# Tuning a helical minibinder against a DUF3658 protein

The starting design is a 65-residue minibinder that rests its first and third helices against a DUF3658 domain-containing protein from Bacillaceae.

Target sequence: MIYEKQRGDQSPLTQQEREHYEKEWHSLTENKETLRIWRNGTVEGVPEEYFDDLIINRAKKLHGKRKTNEFFKSLRLIGDVLGQIHLDQYISDTFINYRLKKMIENGIFEMEGSLEAMRLYSVRLKQ

Starting binder: MSFREFFSEMRDEAYETEDLEVAREIVEAAFKYLKENADPELYEKEARFLERLAKVIIEYLEELQ

In silico complex, binder last:
């Protein structure tokens, strides 16, 4: 954060500096709804759904290990998914929870309990 | 052992315990291991990841108690 405290006797930004800041600002606003990931040494924007297939696949494994289609706590799945994500990715438990809620809305998972907090609900893949 | 394998094993061990205090000990041991063995360039990223994973596991076990 740069604070300007003079009466404006600072040199104006060069055209190149303005273009840099505008590009950086534009990139940040374009990524506000998309997930940022590391790939090949750069930060890339991907759709929010980028990890949805991973979440589904981990849920399938949990159902398979239990040999049932019983509900399991969301925290069990969220932690399992976090453990599969590459360490270069900054993905939070709250983001995975957000995606899980969206997949419930879309009929991919069923839920029981309350969606008010991660600790309050359980899920299972919808048949 | 790679750090991915380390975190996966820590996760599995902590989830499979039925004792919240044992899980806390597993998590504490994992942080100690990370501090002693991590590449200094990666430590902050790996520690942040471990913190998030541990939080979710501990909350899960708290809900089981």
């Amino acid at each position: 954060m740069i604070y300007e405290k003079q009466r404006g006797d600072q040199s104006p930004l060069t055209q190149q500096e303005r273009e840099h800041y505008e590009k950086e600002w534009h990139s940040l606003t374009e990524n506000k709804e998309t997930l940022r990931i590391w790939r090949n040494g750069t930060v890339e924007g991907v759709p929010e759904e980028y990890f949805d297939d991973l979440i589904i696949n981990r849920a399938k494994k949990l159902h398979g290990k239990r040999k049932t289609n019983e509900f399991f706590k969301s925290l069990r799945l969220i932690g399992d998914v976090l453990g599969q994500i590459h360490l270069d990715q900054y993905i939070s438990d709250t983001f995975i929870n957000y995606r899980l809620k969206k997949m419930i809305e879309n009929g991919i998972f069923e839920m029981e309990g309350s969606l008010e907090a991660m600790r309050l609900y359980s899920v299972r893949l919808k048949q | 052992m790679s750090f991915r394998e380390f975190f996966s094993e820590m996760r599995d061990e902590a989830y499979e315990t039925e004792d919240l205090e044992v899980a806390r000990e597993i998590v504490e041991a994992a942080f100690k291991y990370l501090k002693e063995n991590a590449d200094p360039e990666l430590y902050e990223k790996e520690a942040r990841f471990l913190e998030r994973l541990a939080k979710v596991i501990i909350e899960y076990l708290e809900e089981l108690q």

On helix 1 of the binder, Arg11 forms a salt bridge with target Asp80, and Tyr15 lies over target Arg76 and Gly79. Helix 3 runs from target Leu87, met by binder Phe49, to target Lys73, met by binder Tyr60 and Leu64.

Every structure and outcome here is a computer prediction, not a laboratory measurement. Each round makes replacements in the best design so far and is judged against it.

## Round 1

Problem: What does R4L/F49Y/E59P do to the starting design?

Solution: It is predicted to destabilize the complex severely, leaving no reliable placement for the binder. Arg4 had hydrogen-bonded to the backbone of target Gln84, Phe49 had met target Leu82 and Leu87, and Glu59 had touched target Leu75. Proline probably disrupts helix 3, though the replacements cannot be judged separately.

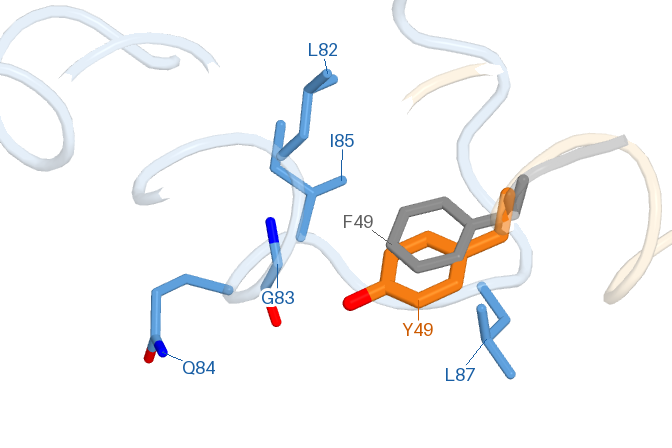
F49Y overlaid on the earlier pose near target Leu82 and Leu87, with the old side chain gray, the new one orange and target residues blue. Here and below, any dashes link polar atoms that lie close in one sampled model; some don't hold up in repeat predictions, and the text doesn't count them.

## Round 2

Problem: How does the design respond to S8L, on helix 1?

Solution: Binding is predicted to strengthen greatly, and this becomes the best design so far. Ser8 made no lasting contact, whereas leucine reaches target Gly83 and Gln84, plausibly covering surface that serine left open. Binder Arg11 also trades its contact with target Gly83 for a hydrogen bond to target Gln84.

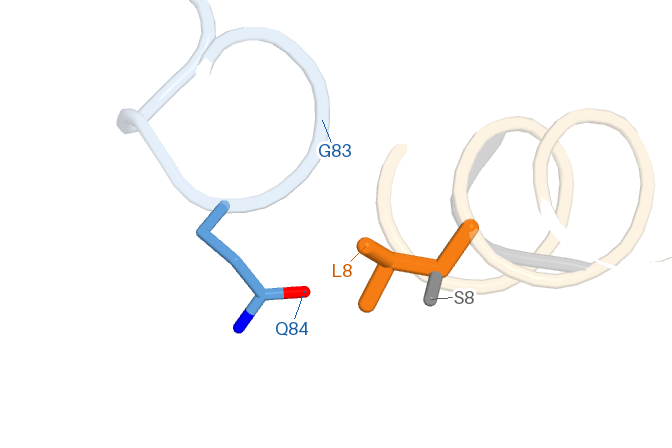
S8L beside target Gly83 and Gln84, with the old binder overlaid on the new pose.

## Round 3

Problem: What follows from F7G/E41V/L42F?

Solution: The set is predicted to weaken binding sharply, and the binder's position becomes uncertain. Glu41 and Leu42 were not holding the target, but Phe7 rested against target Leu87. Glycine is the likely culprit, since it removes that ring and favors helices poorly.

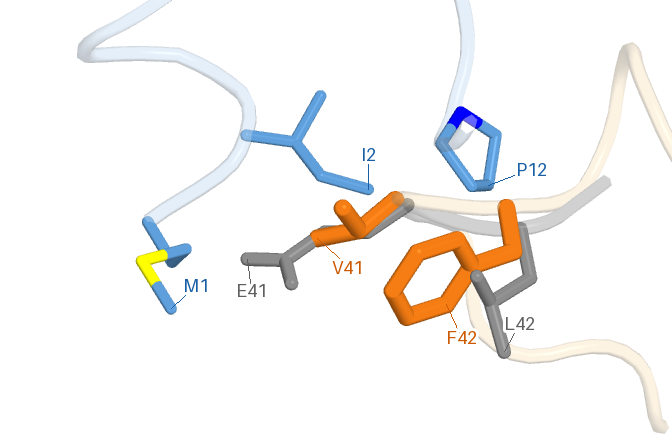
E41V/L42F overlaid on the earlier pose near target Met1, Ile2 and Pro12.

## Round 4

Problem: How does R11H/E41I/E63Y compare?

Solution: It is predicted to destabilize the complex greatly, with no trustworthy pose. Arg11 had paired with target Asp80, and Glu63 with target Arg119, while Glu41 had no partner. Removing salt bridges on both helices without adequate substitutes may explain the result.

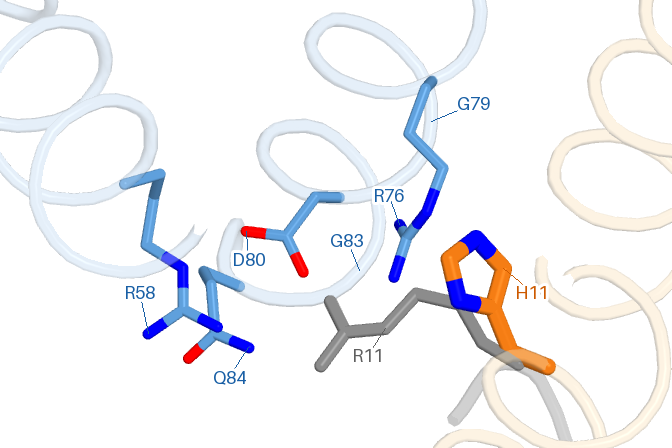
R11H among target Arg58, Asp80 and Gln84.

## Round 5

Problem: What is the effect of E41H/F49M/E63D, all on helix 3?

Solution: Together they are predicted to weaken binding considerably. Met49 keeps target Leu87 but loses target Leu82. The shorter Asp63 still pairs with target Arg119, as binder Glu62 now does too, but misses target Lys73. His41 stays off the target. Keeping the salt bridge apparently does not offset the thinner packing.

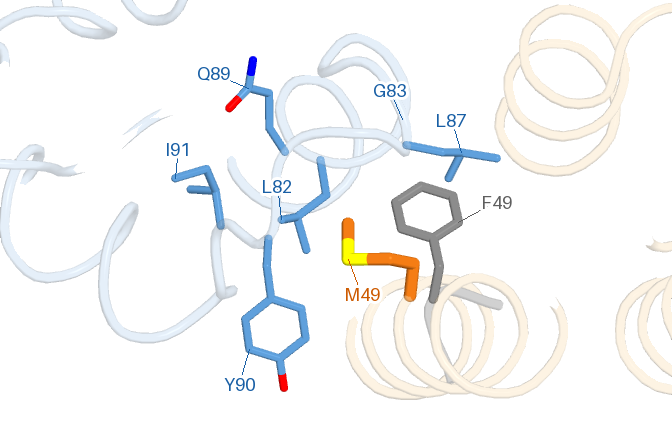
F49M near target Leu82, Leu87 and Tyr90.

## Round 6

Problem: What happens with F49K alone?

Solution: This replacement is predicted to destabilize the complex strongly. Lysine touches target Leu87 and Asp88 and hydrogen-bonds to the Leu87 backbone, but leaves target Leu82. In this setting, its new contacts seem a poor exchange for a ring spanning the target's leucines.

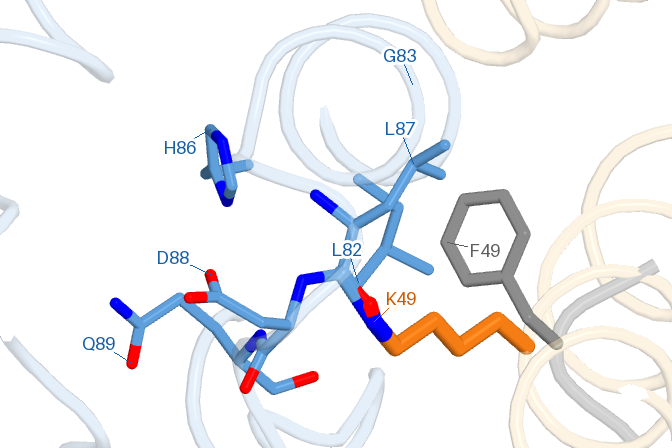
F49K near target Leu82, Leu87 and Asp88.

## Round 7

Problem: How does helix 3 take K45G/R52Y/E59L?

Solution: The variant is predicted to weaken binding drastically and finds no dependable pose. Lys45 had lain against target Pro12 and Asp88, Arg52 had grazed target Leu82, and Glu59 had met target Leu75. Glycine may loosen the helix, but any of these replacements could contribute.

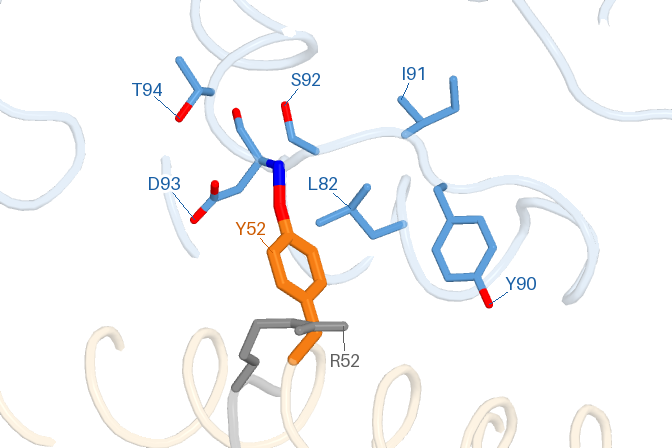
R52Y near target Leu82, Tyr90 and Asp93.

## Round 8

Problem: Where does F3Y/E59N/L64F lead?

Solution: It is predicted to destabilize the complex heavily, and the binder cannot be placed with confidence. Phe3 had only brushed target Leu87, while Glu59 and Leu64 had met target Leu75 and Lys73, respectively. These modest contacts do not explain so large a drop.

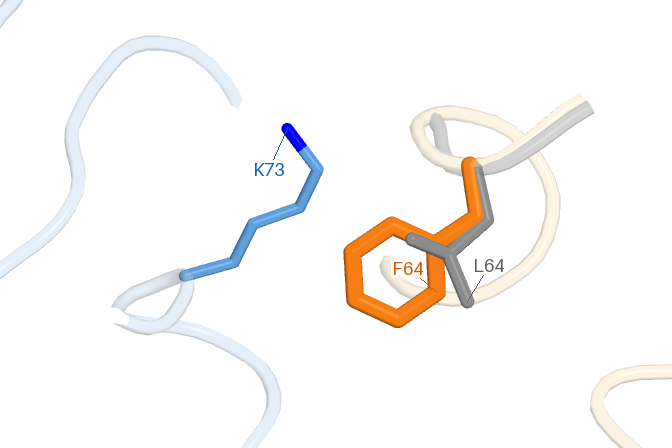
L64F overlaid on the earlier pose beside target Lys73.

## Round 9

Problem: What comes of L8S/L42E/K45R?

Solution: Binding is predicted to weaken substantially. Ser8 only skims target Gln84, and binder Arg11 loses its bonds to target Asp80 and Gln84. Arg45 gives up lysine's contacts with target Pro12 and Asp88, and position 42 remains unengaged. Undoing round 2 probably accounts for much of the loss.

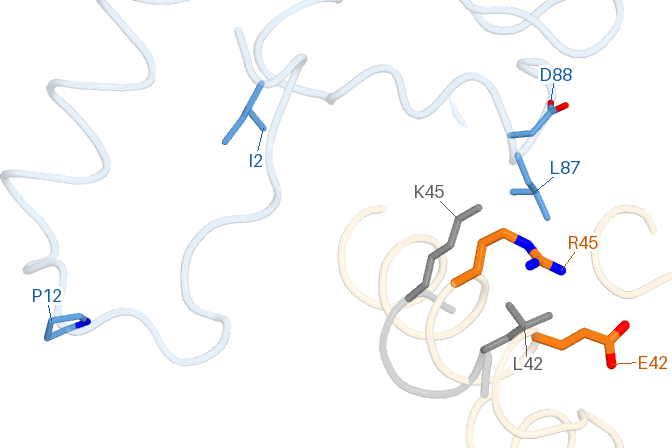
K45R/L42E near target Pro12, Leu87 and Asp88.

## Round 10

Problem: How does helix 1 take R4D/F7Y/R11L?

Solution: The combination is predicted to destabilize the complex markedly, leaving its arrangement in doubt. Arg4 and Arg11 had hydrogen-bonded to target Gln84 and, for Arg11, Asp80, which leucine's side chain cannot do. Tyr7 also adds a hydroxyl to the ring that faced target Leu87. Each is a plausible cost.

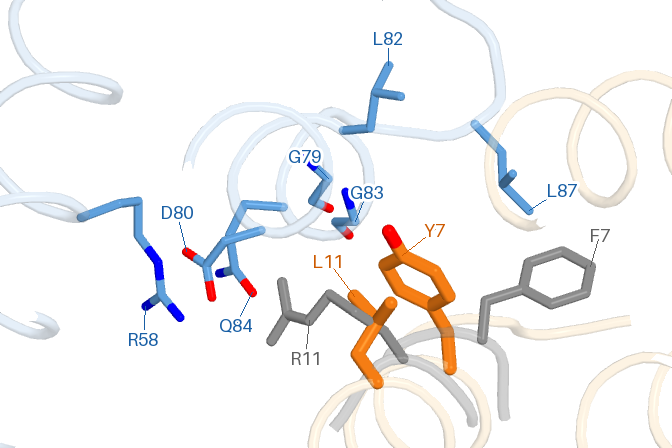
R11L/F7Y overlaid on the earlier pose near target Asp80, Gln84 and Leu87.

## Round 11

Problem: What does Y15L/E16R/F49L do?

Solution: It is predicted to weaken binding severely, and no convincing pose emerges. Leucines replace the rings that covered target Arg76 and Gly79 (Tyr15) and target Leu82 and Leu87 (Phe49). Glu16 had paired with target Lys65, which arginine would probably repel.

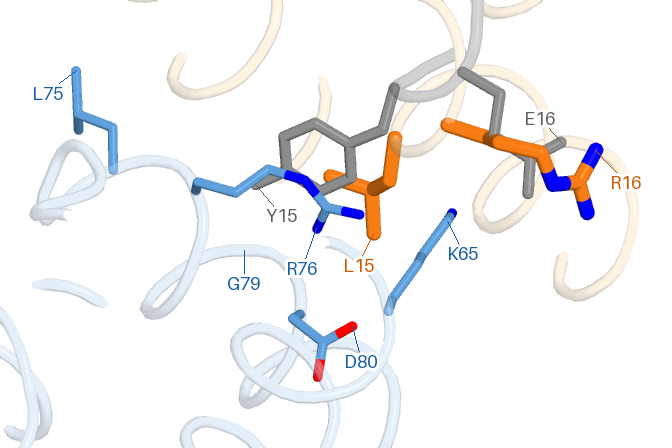
Y15L/E16R overlaid on the earlier pose near target Lys65, Arg76 and Gly79.

## Round 12

Problem: What is the effect of L53N, on helix 3?

Solution: Predicted binding stays about level, so the replacement is not kept. Leu53 lay against target Gly79, whereas asparagine touches target Leu82 and hydrogen-bonds to the backbone of target Gly83. On helix 1, Phe3 and Phe7 gain contacts while Leu8 loses its own, so the changes may cancel.

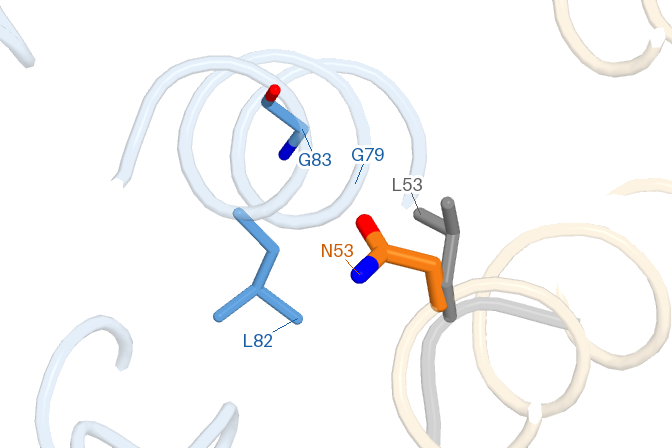
L53N near target Gly79, Leu82 and Gly83.

## Round 13

Problem: How does K45R fare by itself?

Solution: The predicted stability of the complex is essentially unchanged, and Lys45 stays. Arginine trades target Pro12 and Asp88 for target Leu87, while binder Phe7 and Phe49 pick up target His86. Either long, positive side chain seems acceptable, which points to the other replacements in round 9.

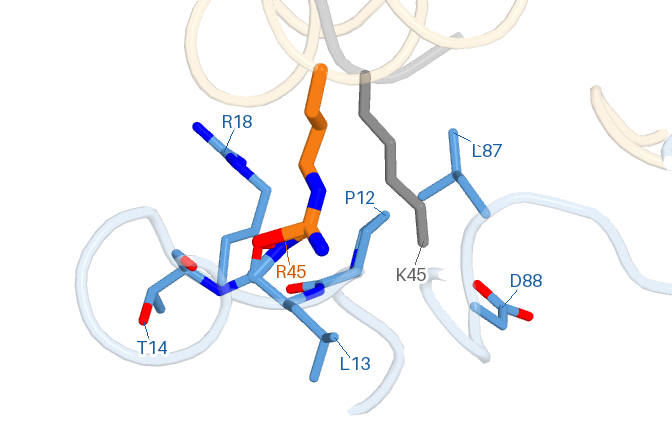
K45R near target Pro12, Leu87 and Asp88.

## Round 14

Problem: What follows from Y15F/E46L/I58L?

Solution: This set is predicted to stabilize the complex, giving a new best design so far. Phe15 still covers target Arg76 and Gly79 without tyrosine's backbone hydrogen bonds. Leu46 reaches target Leu87, which Glu46 was no longer touching, and Leu58 makes no contact. Binder Val56 gains target Leu82 as Phe49 loses it. The added nonpolar contact at Leu46 may help, but no replacement is tested alone.

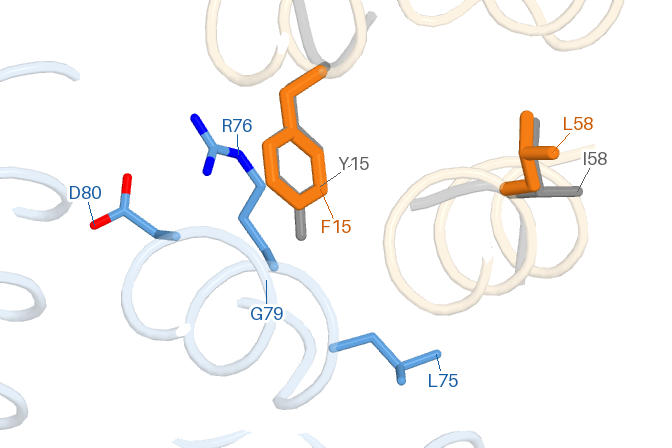
Y15F/I58L with target Leu75, Arg76, Gly79 and Asp80.

## Round 15

Problem: How does R11L/D12L/Y60T compare?

Solution: It is predicted to weaken binding greatly, with no settled pose. Leu12 removes a negative charge near target Asp80, which might help. However, Leu11 cannot hydrogen-bond through its side chain, and threonine is probably too small to cover target Lys73, Leu75 and Arg76 as Tyr60 did.

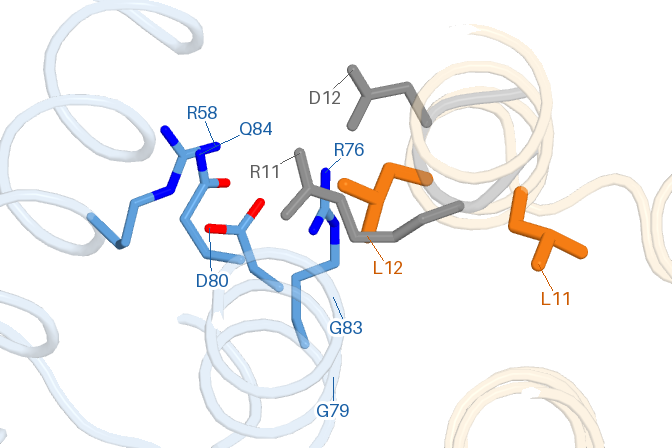
R11L/D12L overlaid on the earlier pose near target Arg76, Asp80 and Gln84.

## Round 16

Problem: What comes of R11Y/F15Y/L53H?

Solution: The complex is predicted to be strongly destabilized, and the pose is unreliable. Tyr15 was accommodated earlier, so suspicion falls on the other new rings. Tyr11 replaces the partner of target Asp80, and His53 may fit poorly where leucine lay close against target Gly79 and Gly83.

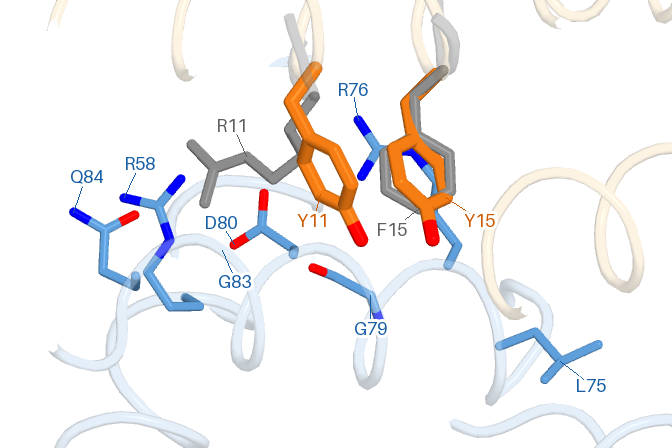
R11Y/F15Y overlaid on the earlier pose near target Arg76, Gly79 and Asp80.

## Round 17

Problem: What does E16D, on helix 1, do?

Solution: Predicted binding hardly moves, and Glu16 is retained. The salt bridge switches from target Lys65 to target Arg76, suggesting that an acid of either length can find a partner here.

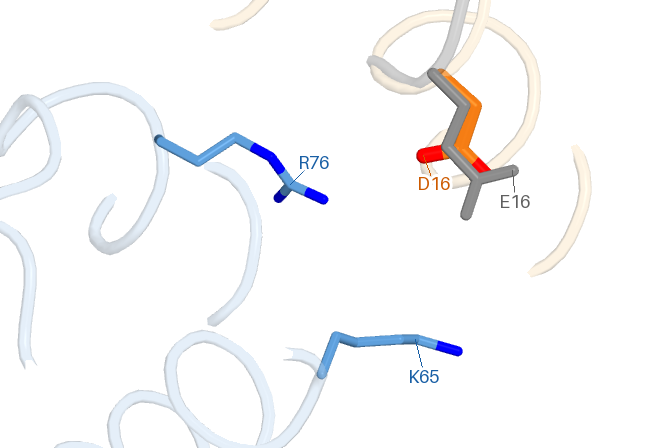
E16D near target Lys65 and Arg76.

## Round 18

Problem: How does the design respond to R4Q/R11N/F49K?

Solution: The set is predicted to strengthen binding and is carried forward. Gln4 leaves the backbone of target Gln84 for that of Gly83 and Leu87, and touches target His86. Asn11 gives up the salt bridge with target Asp80 but hydrogen-bonds to the backbone of target Gly79, and it removes a positive charge near target Arg58. Lys49 keeps target Leu87 and bonds to the backbone of target Leu82 and Ile85.

F49K alone was predicted to weaken binding sharply in round 6, so its effect appears to depend on its neighbors. Smaller residues at positions 4 and 11 may let it reach different backbone partners, though the round 14 replacements could also matter.

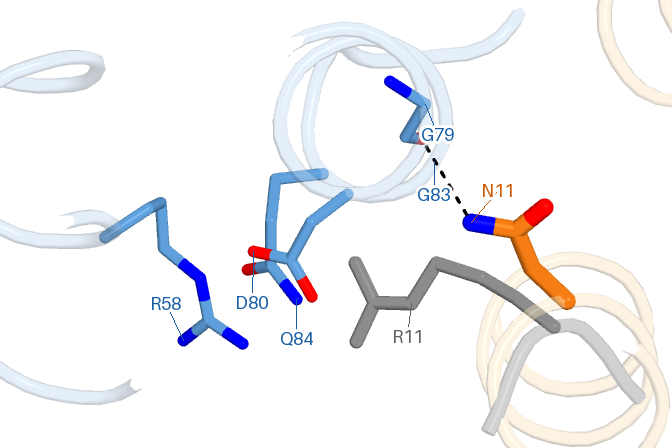
R11N near target Arg58, Gly79 and Asp80.

## What this target wants from a binder

The best design overall carries R4Q/S8L/R11N/Y15F/E46L/F49K/I58L. It has a confidently modelled interface and is predicted to bind far more strongly than the start.

Final binder: MSFQEFFLEMNDEAFETEDLEVAREIVEAAFKYLKENADPELYEKLARKLERLAKVILEYLEELQ

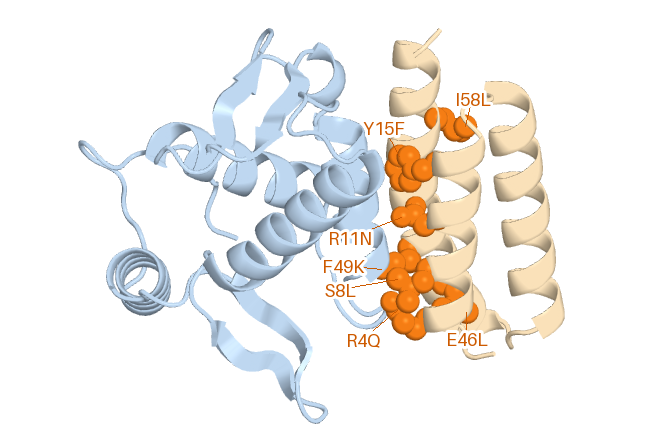
The whole final complex, with the target pale blue, the binder pale orange and side chains that differ from the start as orange spheres.

The predictions favor nonpolar cover along the target's helix and the loop after it. Binder Leu8, against target Gln84, is the only gain shown in isolation. Binder Phe7 and Leu46 meet target Leu87, a ring at position 15 covers target Arg76 and Gly79, and binder Val56 and Tyr60 meet target Leu75.

They also favor polar side chains that reach the target's backbone from Gly79 to Leu87, supplied as a group by binder Gln4, Asn11 and Lys49. Around these, complementary charges pair binder Glu16 with target Lys65 and Arg76, Lys45 with target Asp88, Lys55 with target Asp93, and Glu63 with target Arg119.

The predictions disfavor serine at binder position 8 and lysine at 49 without supporting changes. Glycine or proline within the helices, leucine or a ring at 11, and a positive charge at 16 also look best avoided, although each was tried only alongside other replacements.